The target was a MIP18 family-like domain-containing protein from Pseudomonadota.

Target sequence: MSQTEQLEGTPLIQPSSTDHALHVDVVEACRSVYDPEIPVNIFDLGLVYTILIDDENAVKVIMTLTAPGCPVAGEMPGWVADAVSSVPGVKQVDVDLVWEPPWGMDMMSDEARLELGFM

Starting minibinder sequence: FLHYYVLLLKQGYSRKEALLLYFEDEIRYNDYYRKNAKSSKEKRIYSRYYDYNMEQYRKLKKEIQ

In silico complex, binder last:
């Protein structure tokens, strides 16, 4: 099976495992990760599309970047994997960098918009 | 890129002006790389960003009018 999930039903962002006990801690780990040129963490920028955590505490993070030519595209997934791996209880981390749907400014949190607009 | 938008705001552009310039820059960047892509995967990615950013740009221009 090819990457049909990015084509089949892919315009929709898959829902996160928000009921999992580690969800909040994994989100906070993502909030520790920054684009080096933007003073807002990647979670508040809306770059983390989906966090999946299974019953065995394996974590999959589906994320994007603000543009496909971003210089950090080769490194950012590793930074996220390192941060999430440090959460007590997490057994395994897989980070997928995706380009569908394209990121847009409407994906930023209200906090991120405030920070970037008043600076 | 997003830091360009932030820079424009710091230089005194209004949000509307900064967004217009940002989308114009993104569209130009997407267009160049979709035409010069070295793989079909890369071409598809930049084409999707081109289409998305063009749609956002058209919506923004319509709202201004």

Every structure, gain, loss and tie described here was computed rather than measured.

Round 1 made the substitution Y5→L in the binder's first helix, and predicted affinity rose relative to the starting design. The tyrosine had rested against target M105, while the leucine reached both M105 and F118. Binder F1 also gained contacts with target G69, C70 and P71. A compact, nonpolar side chain probably fitted well beside the methionine and phenylalanine. This variant became the template, the best design so far and the basis for the next substitution.

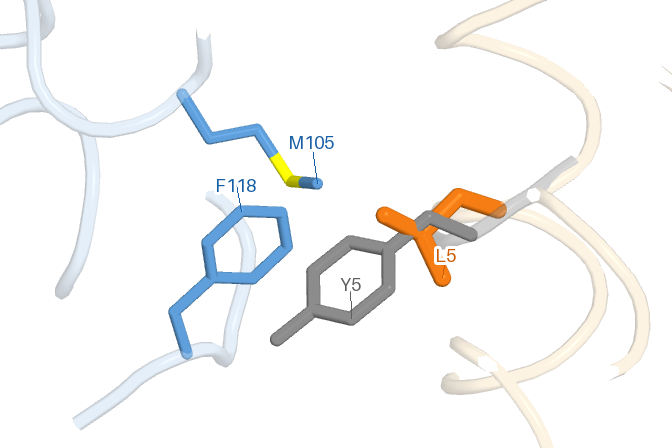
Y5→L is shown with the old side chain in gray, the new one in orange, and target M105 and F118 in blue. Here and below, any dashes link polar atoms that lie close in one sampled model; a bond that most other predictions lack is treated as absent in the text.

In round 2, L9→K was set against the template, and its predicted binding was far inferior. Binder L9, one helical turn beyond L5, had touched target F118. With lysine there, the complex could not be modelled with confidence, so the new contacts were unknown. Losing a hydrophobic contact may have mattered, at least in this sequence context. The template kept L9.

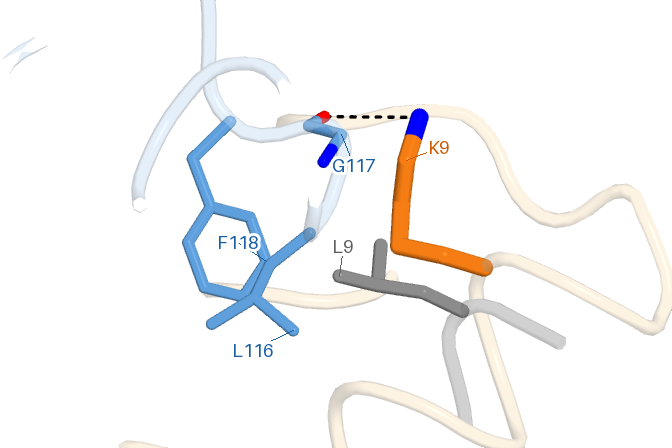
L9→K is shown beside target L116, G117 and F118.

Round 3 compared L5→F + L9→K with the template, and the prediction was a tie. Binder F5 lay against target G117 and F118 instead of M105 and F118, and K9 touched G117 instead of F118. Binder L19 gained target F118, while binder F1 lost C70 and P71 and binder F23 lost M105. Lysine at position 9 was therefore tolerable alongside F5, perhaps because the larger ring helped cover F118. Neither substitution was kept.

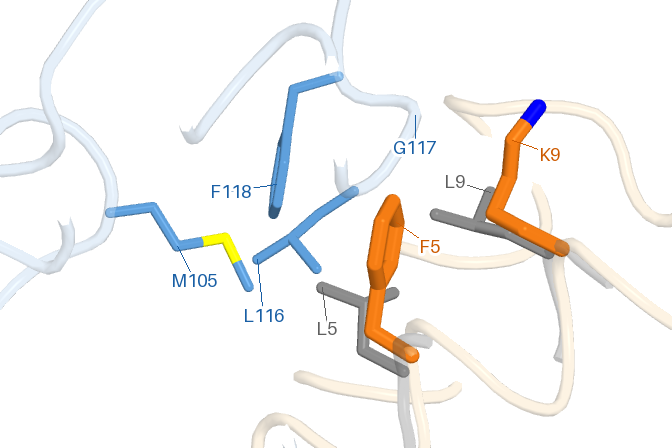
L5→F + L9→K is shown with target M105, L116, G117 and F118.

Applied in round 4, L5→F + Q56→E was predicted to be neutral for binding. Binder F5 met target M105 and F118 as the leucine had, although binder L9 lost F118 and binder F23 lost M105. Position 56, in the third helix, had no lasting contact with the target before or after. The pair offered no evident advantage, and the template stood.

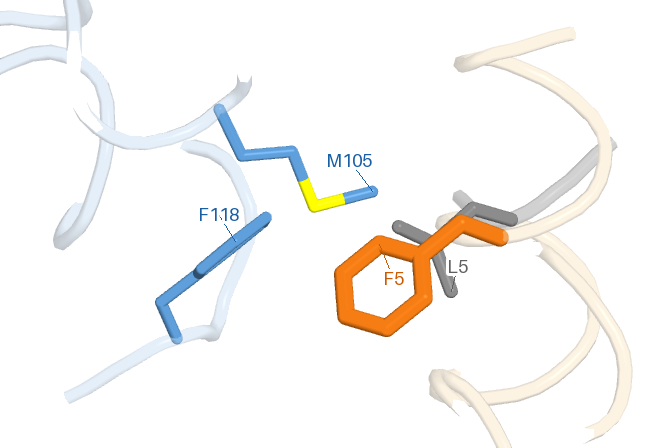
L5→F is shown next to target M105 and F118.

For L5→V + Y46→S in round 5, the computed verdict was greatly weakened binding. Binder L5 had covered target M105 and F118, and binder Y46 had leaned on target P68. The variant had no reliable placement on the target. Both replacements were smaller and may have thinned two patches of packing at once, but their effects could not be separated. Both were discarded.

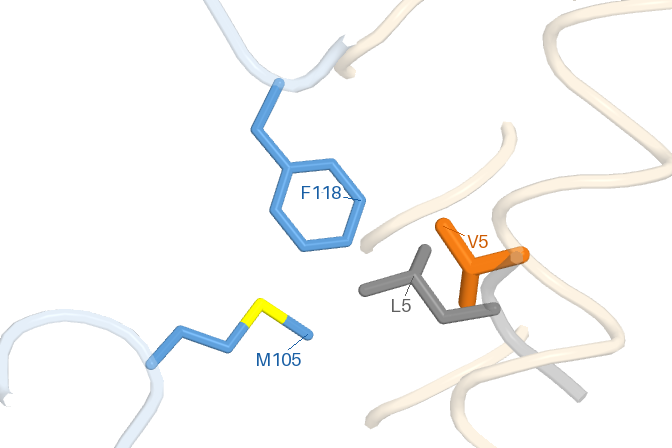
L5→V is shown with target M105 and F118.

With L2→F in round 6, predicted affinity fell relative to the template. Binder L2 had nestled among target I38, T66, W103 and F118. No trustworthy arrangement emerged for the variant, though a site enclosed by so many neighbors plausibly had too little room for a rigid aromatic ring. The leucine stayed.

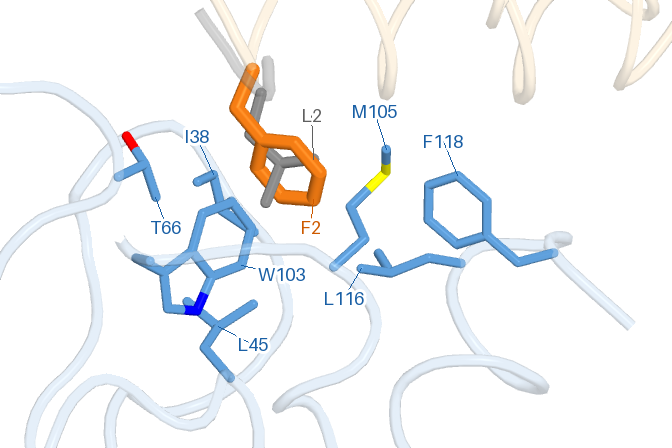
L2→F is shown among target residues including I38, T66, W103 and F118.

In round 7, F1→M + Y46→F was set against the template, and its modelled binding was superior. At the binder's N-terminus, F1 had spanned target A67, G69, C70 and P71, whereas methionine touched only C70. In the third helix, F46 kept the tyrosine's contact with target P68 and added G69. Removing the hydroxyl may have let the ring settle closer to this loop, but either substitution could have supplied the gain. Both entered the template.

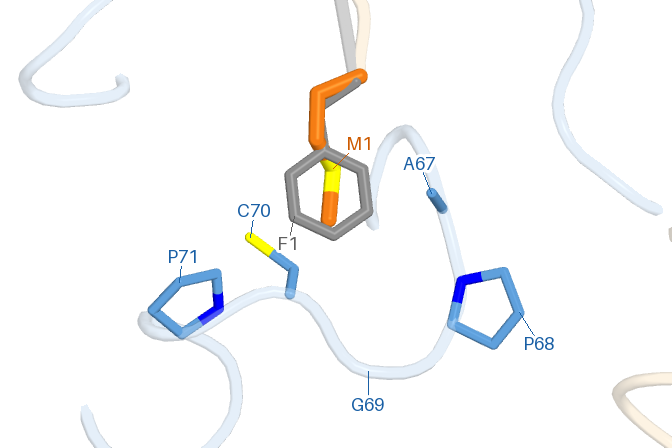
F1→M is shown beside the target stretch from A67 to P71.

Round 8 weighed K41→E + Q56→E against the template, and the predicted advantage went to the variant. Neither third-helix position touched the target consistently, before or after, so contacts did not explain the result. The added negative charge might have altered long-range electrostatics or the stability of the helix. Both glutamates were carried forward.

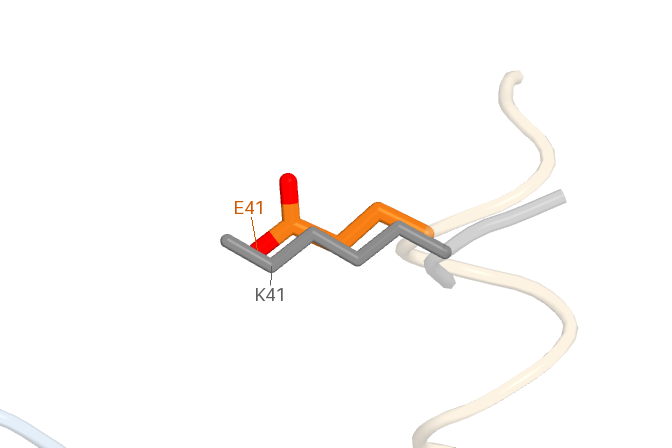
K41→E is shown with no target residue near enough to draw.

Round 9 introduced A37→P in the loop before the binder's third helix, and it was predicted to be neutral. Neither alanine nor proline engaged the target steadily. Elsewhere, binder R15 gained a hydrogen bond to the backbone of target G117, with no apparent benefit. The loop seemed to tolerate a stiffer residue, but the template kept its alanine.

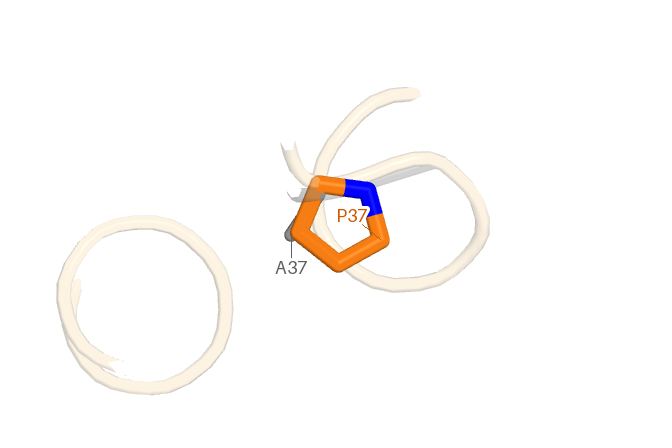
A37→P is shown with no target residue in drawing range.

The prediction for L9→F + Y22→V in round 10 was much weaker binding. Binder F9 still reached target F118, but shortening Y22 to valine removed its contact with target M105. Binder F23 also lost M105, binder M1 lost C70, and binder Y29 lost a hydrogen bond to the backbone of target G69, although binder L2 gained L116. Stripping second-helix aromatic packing from M105 was a plausible cause, though the bulkier F9 could have contributed. The pair was dropped.

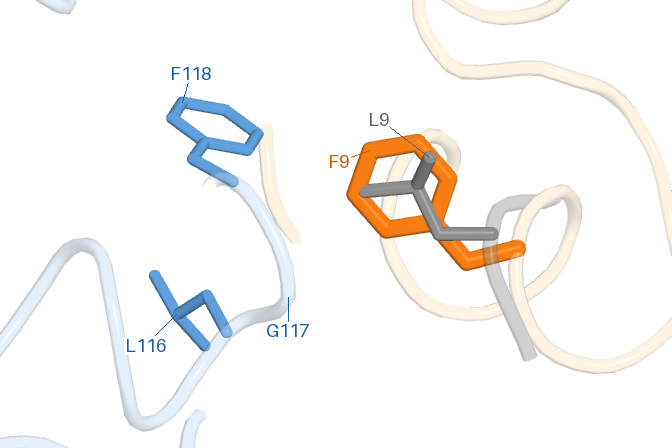
L9→F is shown alongside target L116, G117 and F118.

For E26→D + Y49→H in round 11, predicted affinity fell sharply. Binder E26 had only grazed target A67, and the shorter aspartate made no stable contact. Binder H49 retained the tyrosine's partners, target P68, W99 and P102, and binder R48 gained E100. These contacts hardly accounted for so large a loss. A smaller, more polar ring may have suited the prolines and tryptophan poorly, but D26 could not be excluded as a cause. The template was unchanged.

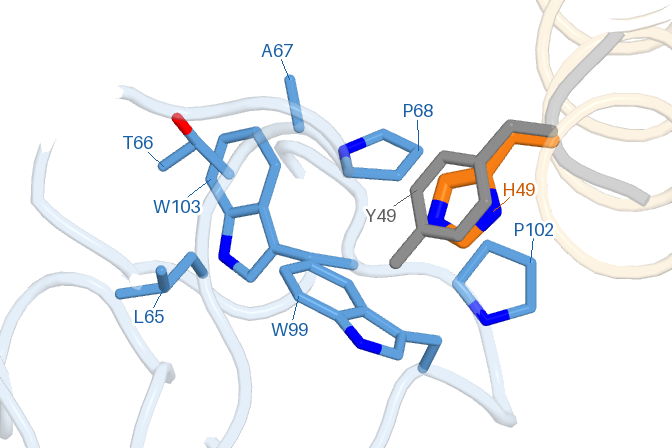
Y49→H is shown with target residues including P68, W99 and P102.

In round 12, Y49→D was set against the template, and its computed binding was far inferior. The tyrosine had lain against target P68, W99 and P102, while the aspartate variant could not be placed with any certainty. Proline and tryptophan rings pack well against aromatic faces, and a short, charged side chain probably could not fill that role. It would also be costly to pull out of water. Y49 was retained.

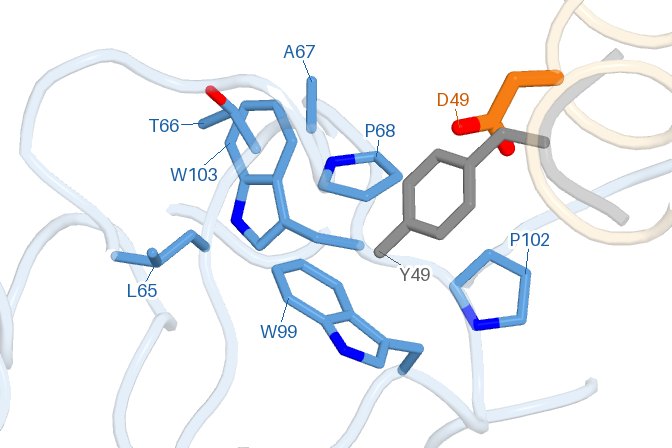
Y49→D is shown near target P68, W99, P102 and their neighbors.

Round 13 matched Y49→F against the template, and predicted binding came out even. Phenylalanine preserved the contacts with target P68, W99 and P102. Because this substitution removed only the hydroxyl, it suggested that the ring did the useful work at this position. The template nevertheless kept tyrosine.

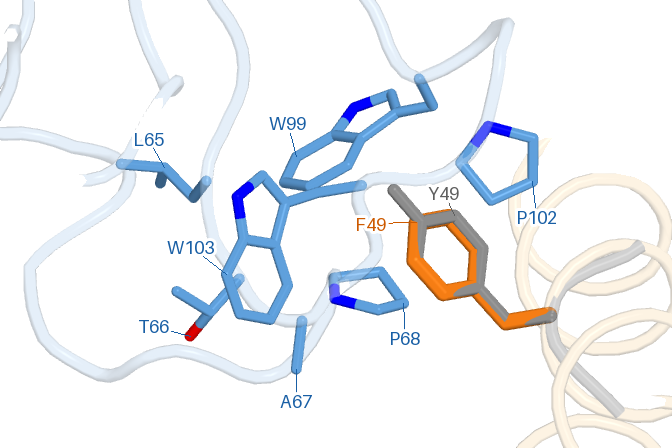
Y49→F is shown amid target residues including P68, W99 and P102.

Applied in round 14, L9→V + L19→R was predicted to leave binding about the same. Binder V9 held the contact with target F118. In the second helix, R19 merely brushed target M105, where leucine had made fuller contact, and binder L2 picked up F118. Positions 9 and 19 thus appeared to allow some variation, though opposing effects could have cancelled. Neither substitution was adopted.

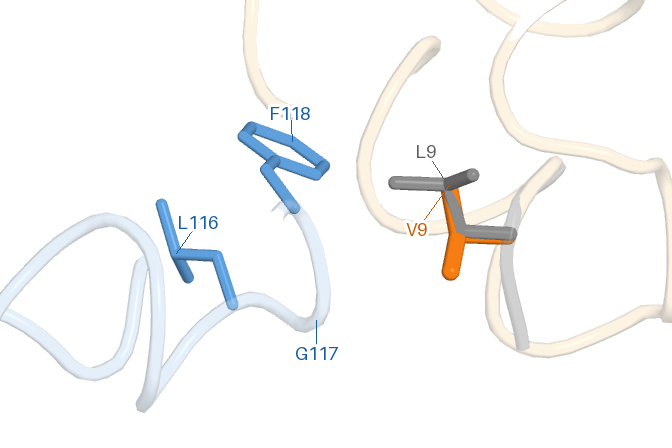
L9→V is shown facing target L116, G117 and F118.

For M1→H + K16→L in round 15, the computed verdict was improved binding. Binder position 1 exchanged target C70 for A67, and binder Y29 lost its hydrogen bond to the backbone of target G69. Position 16 had no persistent target contact as either residue. The contacts gave no clear reason for the gain. Leucine might have steadied the second helix, but neither substitution was tested alone. Both joined the template.

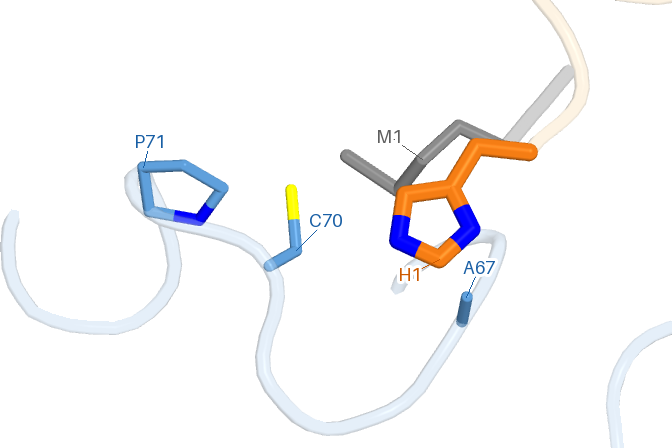
M1→H is shown beside target A67, C70 and P71.

With V6→M + Y49→I in round 16, predicted affinity declined. Binder M6 kept the valine's contact with target L116 and added I38 and P39, while binder I49 held target P68 but lost W99 and P102. Binder L2 traded target T66 for L116, and binder L19 gained F118. The decline was consistent with a need for a broad ring at position 49, although the longer methionine might also have disturbed the first helix. The template stood.

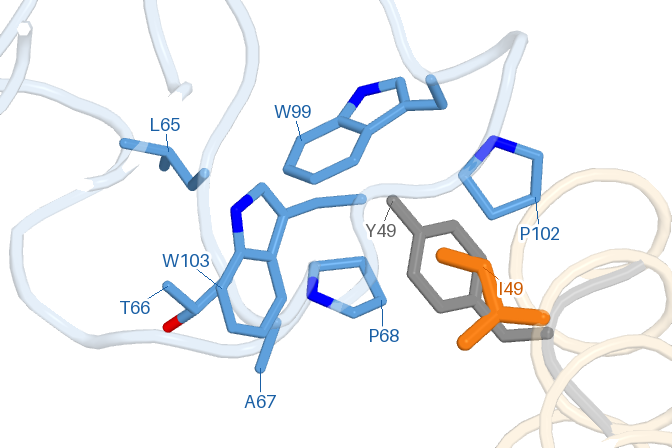
Y49→I is shown with target P68, W99, P102 and nearby residues.

In round 17, L9→W + R48→M was set against the template, and its predicted binding was inferior. Binder W9 touched target L116 as well as F118. Binder R48 had formed a salt bridge with target E100 and rested on P102. Methionine touched W99, E100 and P102 but could not pair with the charge, and binder R44 bridged to E100 instead. The replacement bridge may have been less useful, or the tryptophan too bulky. Neither substitution was kept.

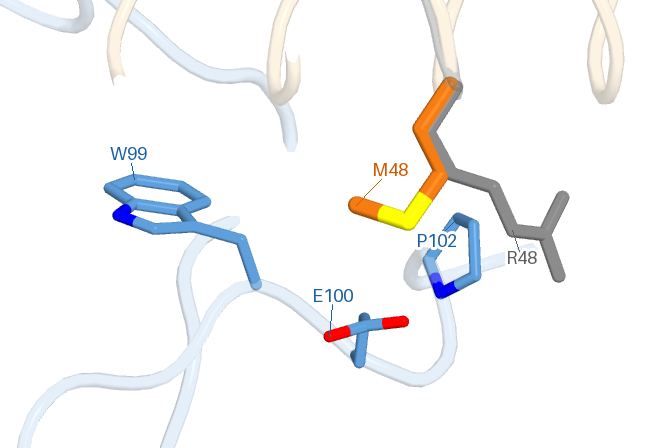
R48→M is shown next to target W99, E100 and P102.

Round 18 compared H1→Y + Y52→H with the template, and the predicted advantage lay with the template. Binder Y1 kept target A67, added C70 and P71, and hydrogen-bonded to the backbone of G69. Binder H52 kept target P102, lost G104 and hydrogen-bonded to the backbone of W103. New hydrogen bonds must repay the loss of bonds to water, and these may not have offset the reduced packing at position 52. The cause remained unresolved, and the pair was set aside.

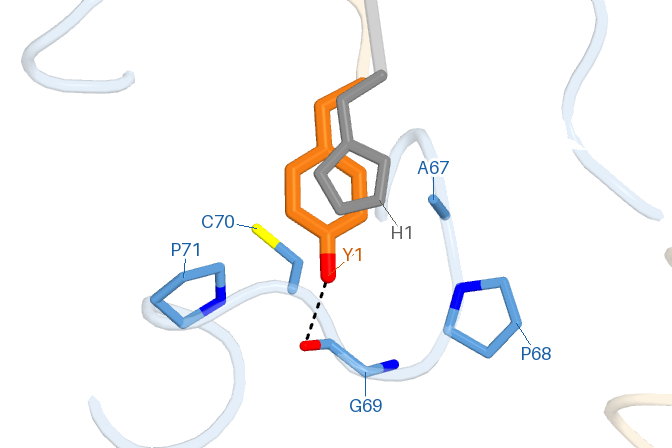
H1→Y is shown along the target stretch from A67 to P71.

The best design overall was the template from round 15, which differed from the start by F1→H + Y5→L + K16→L + K41→E + Y46→F + Q56→E. Its predicted binding was far better than that of the starting design, and its interface was modelled with confidence.

Final sequence: HLHYLVLLLKQGYSRLEALLLYFEDEIRYNDYYRKNAKSSEEKRIFSRYYDYNMEEYRKLKKEIQ

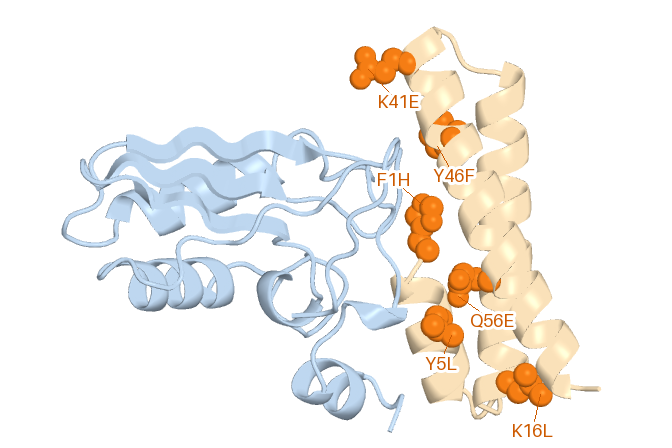
The whole final complex is shown with the target in pale blue, the binder in pale orange, and side chains that differ from the start as orange spheres.

Taken together, the predictions favored a largely hydrophobic interface spread over three binder helices. On the first, they favored leucine at position 2, among target I38, T66, W103 and F118, and leucine at position 5, against M105 and F118, where phenylalanine also seemed acceptable. Binder V6 and L9 extended this surface over target L116 and F118. On the second helix, L19, Y22 and F23 covered target M105.

On the third helix, the predictions favored tyrosine or phenylalanine at position 49, against target P68, W99 and P102, supported by binder I45, F46 and Y52. The best design also paired binder H3 with target E37 and binder R48 with target E100, though neither pairing was tested alone. H1, L16, E41, F46 and E56 all arrived in favorable pairs, so their individual value remained uncertain.

The predictions argued against phenylalanine at binder position 2, aspartate at 49, and lysine at 9 when position 5 was leucine. Less directly, paired substitutions warned against histidine or isoleucine at 49, shrinking the aromatics at 22, 46 or 52, and removing the charge at 48. They favored keeping well-fitted leucines and aromatic rings over simply adding contacts.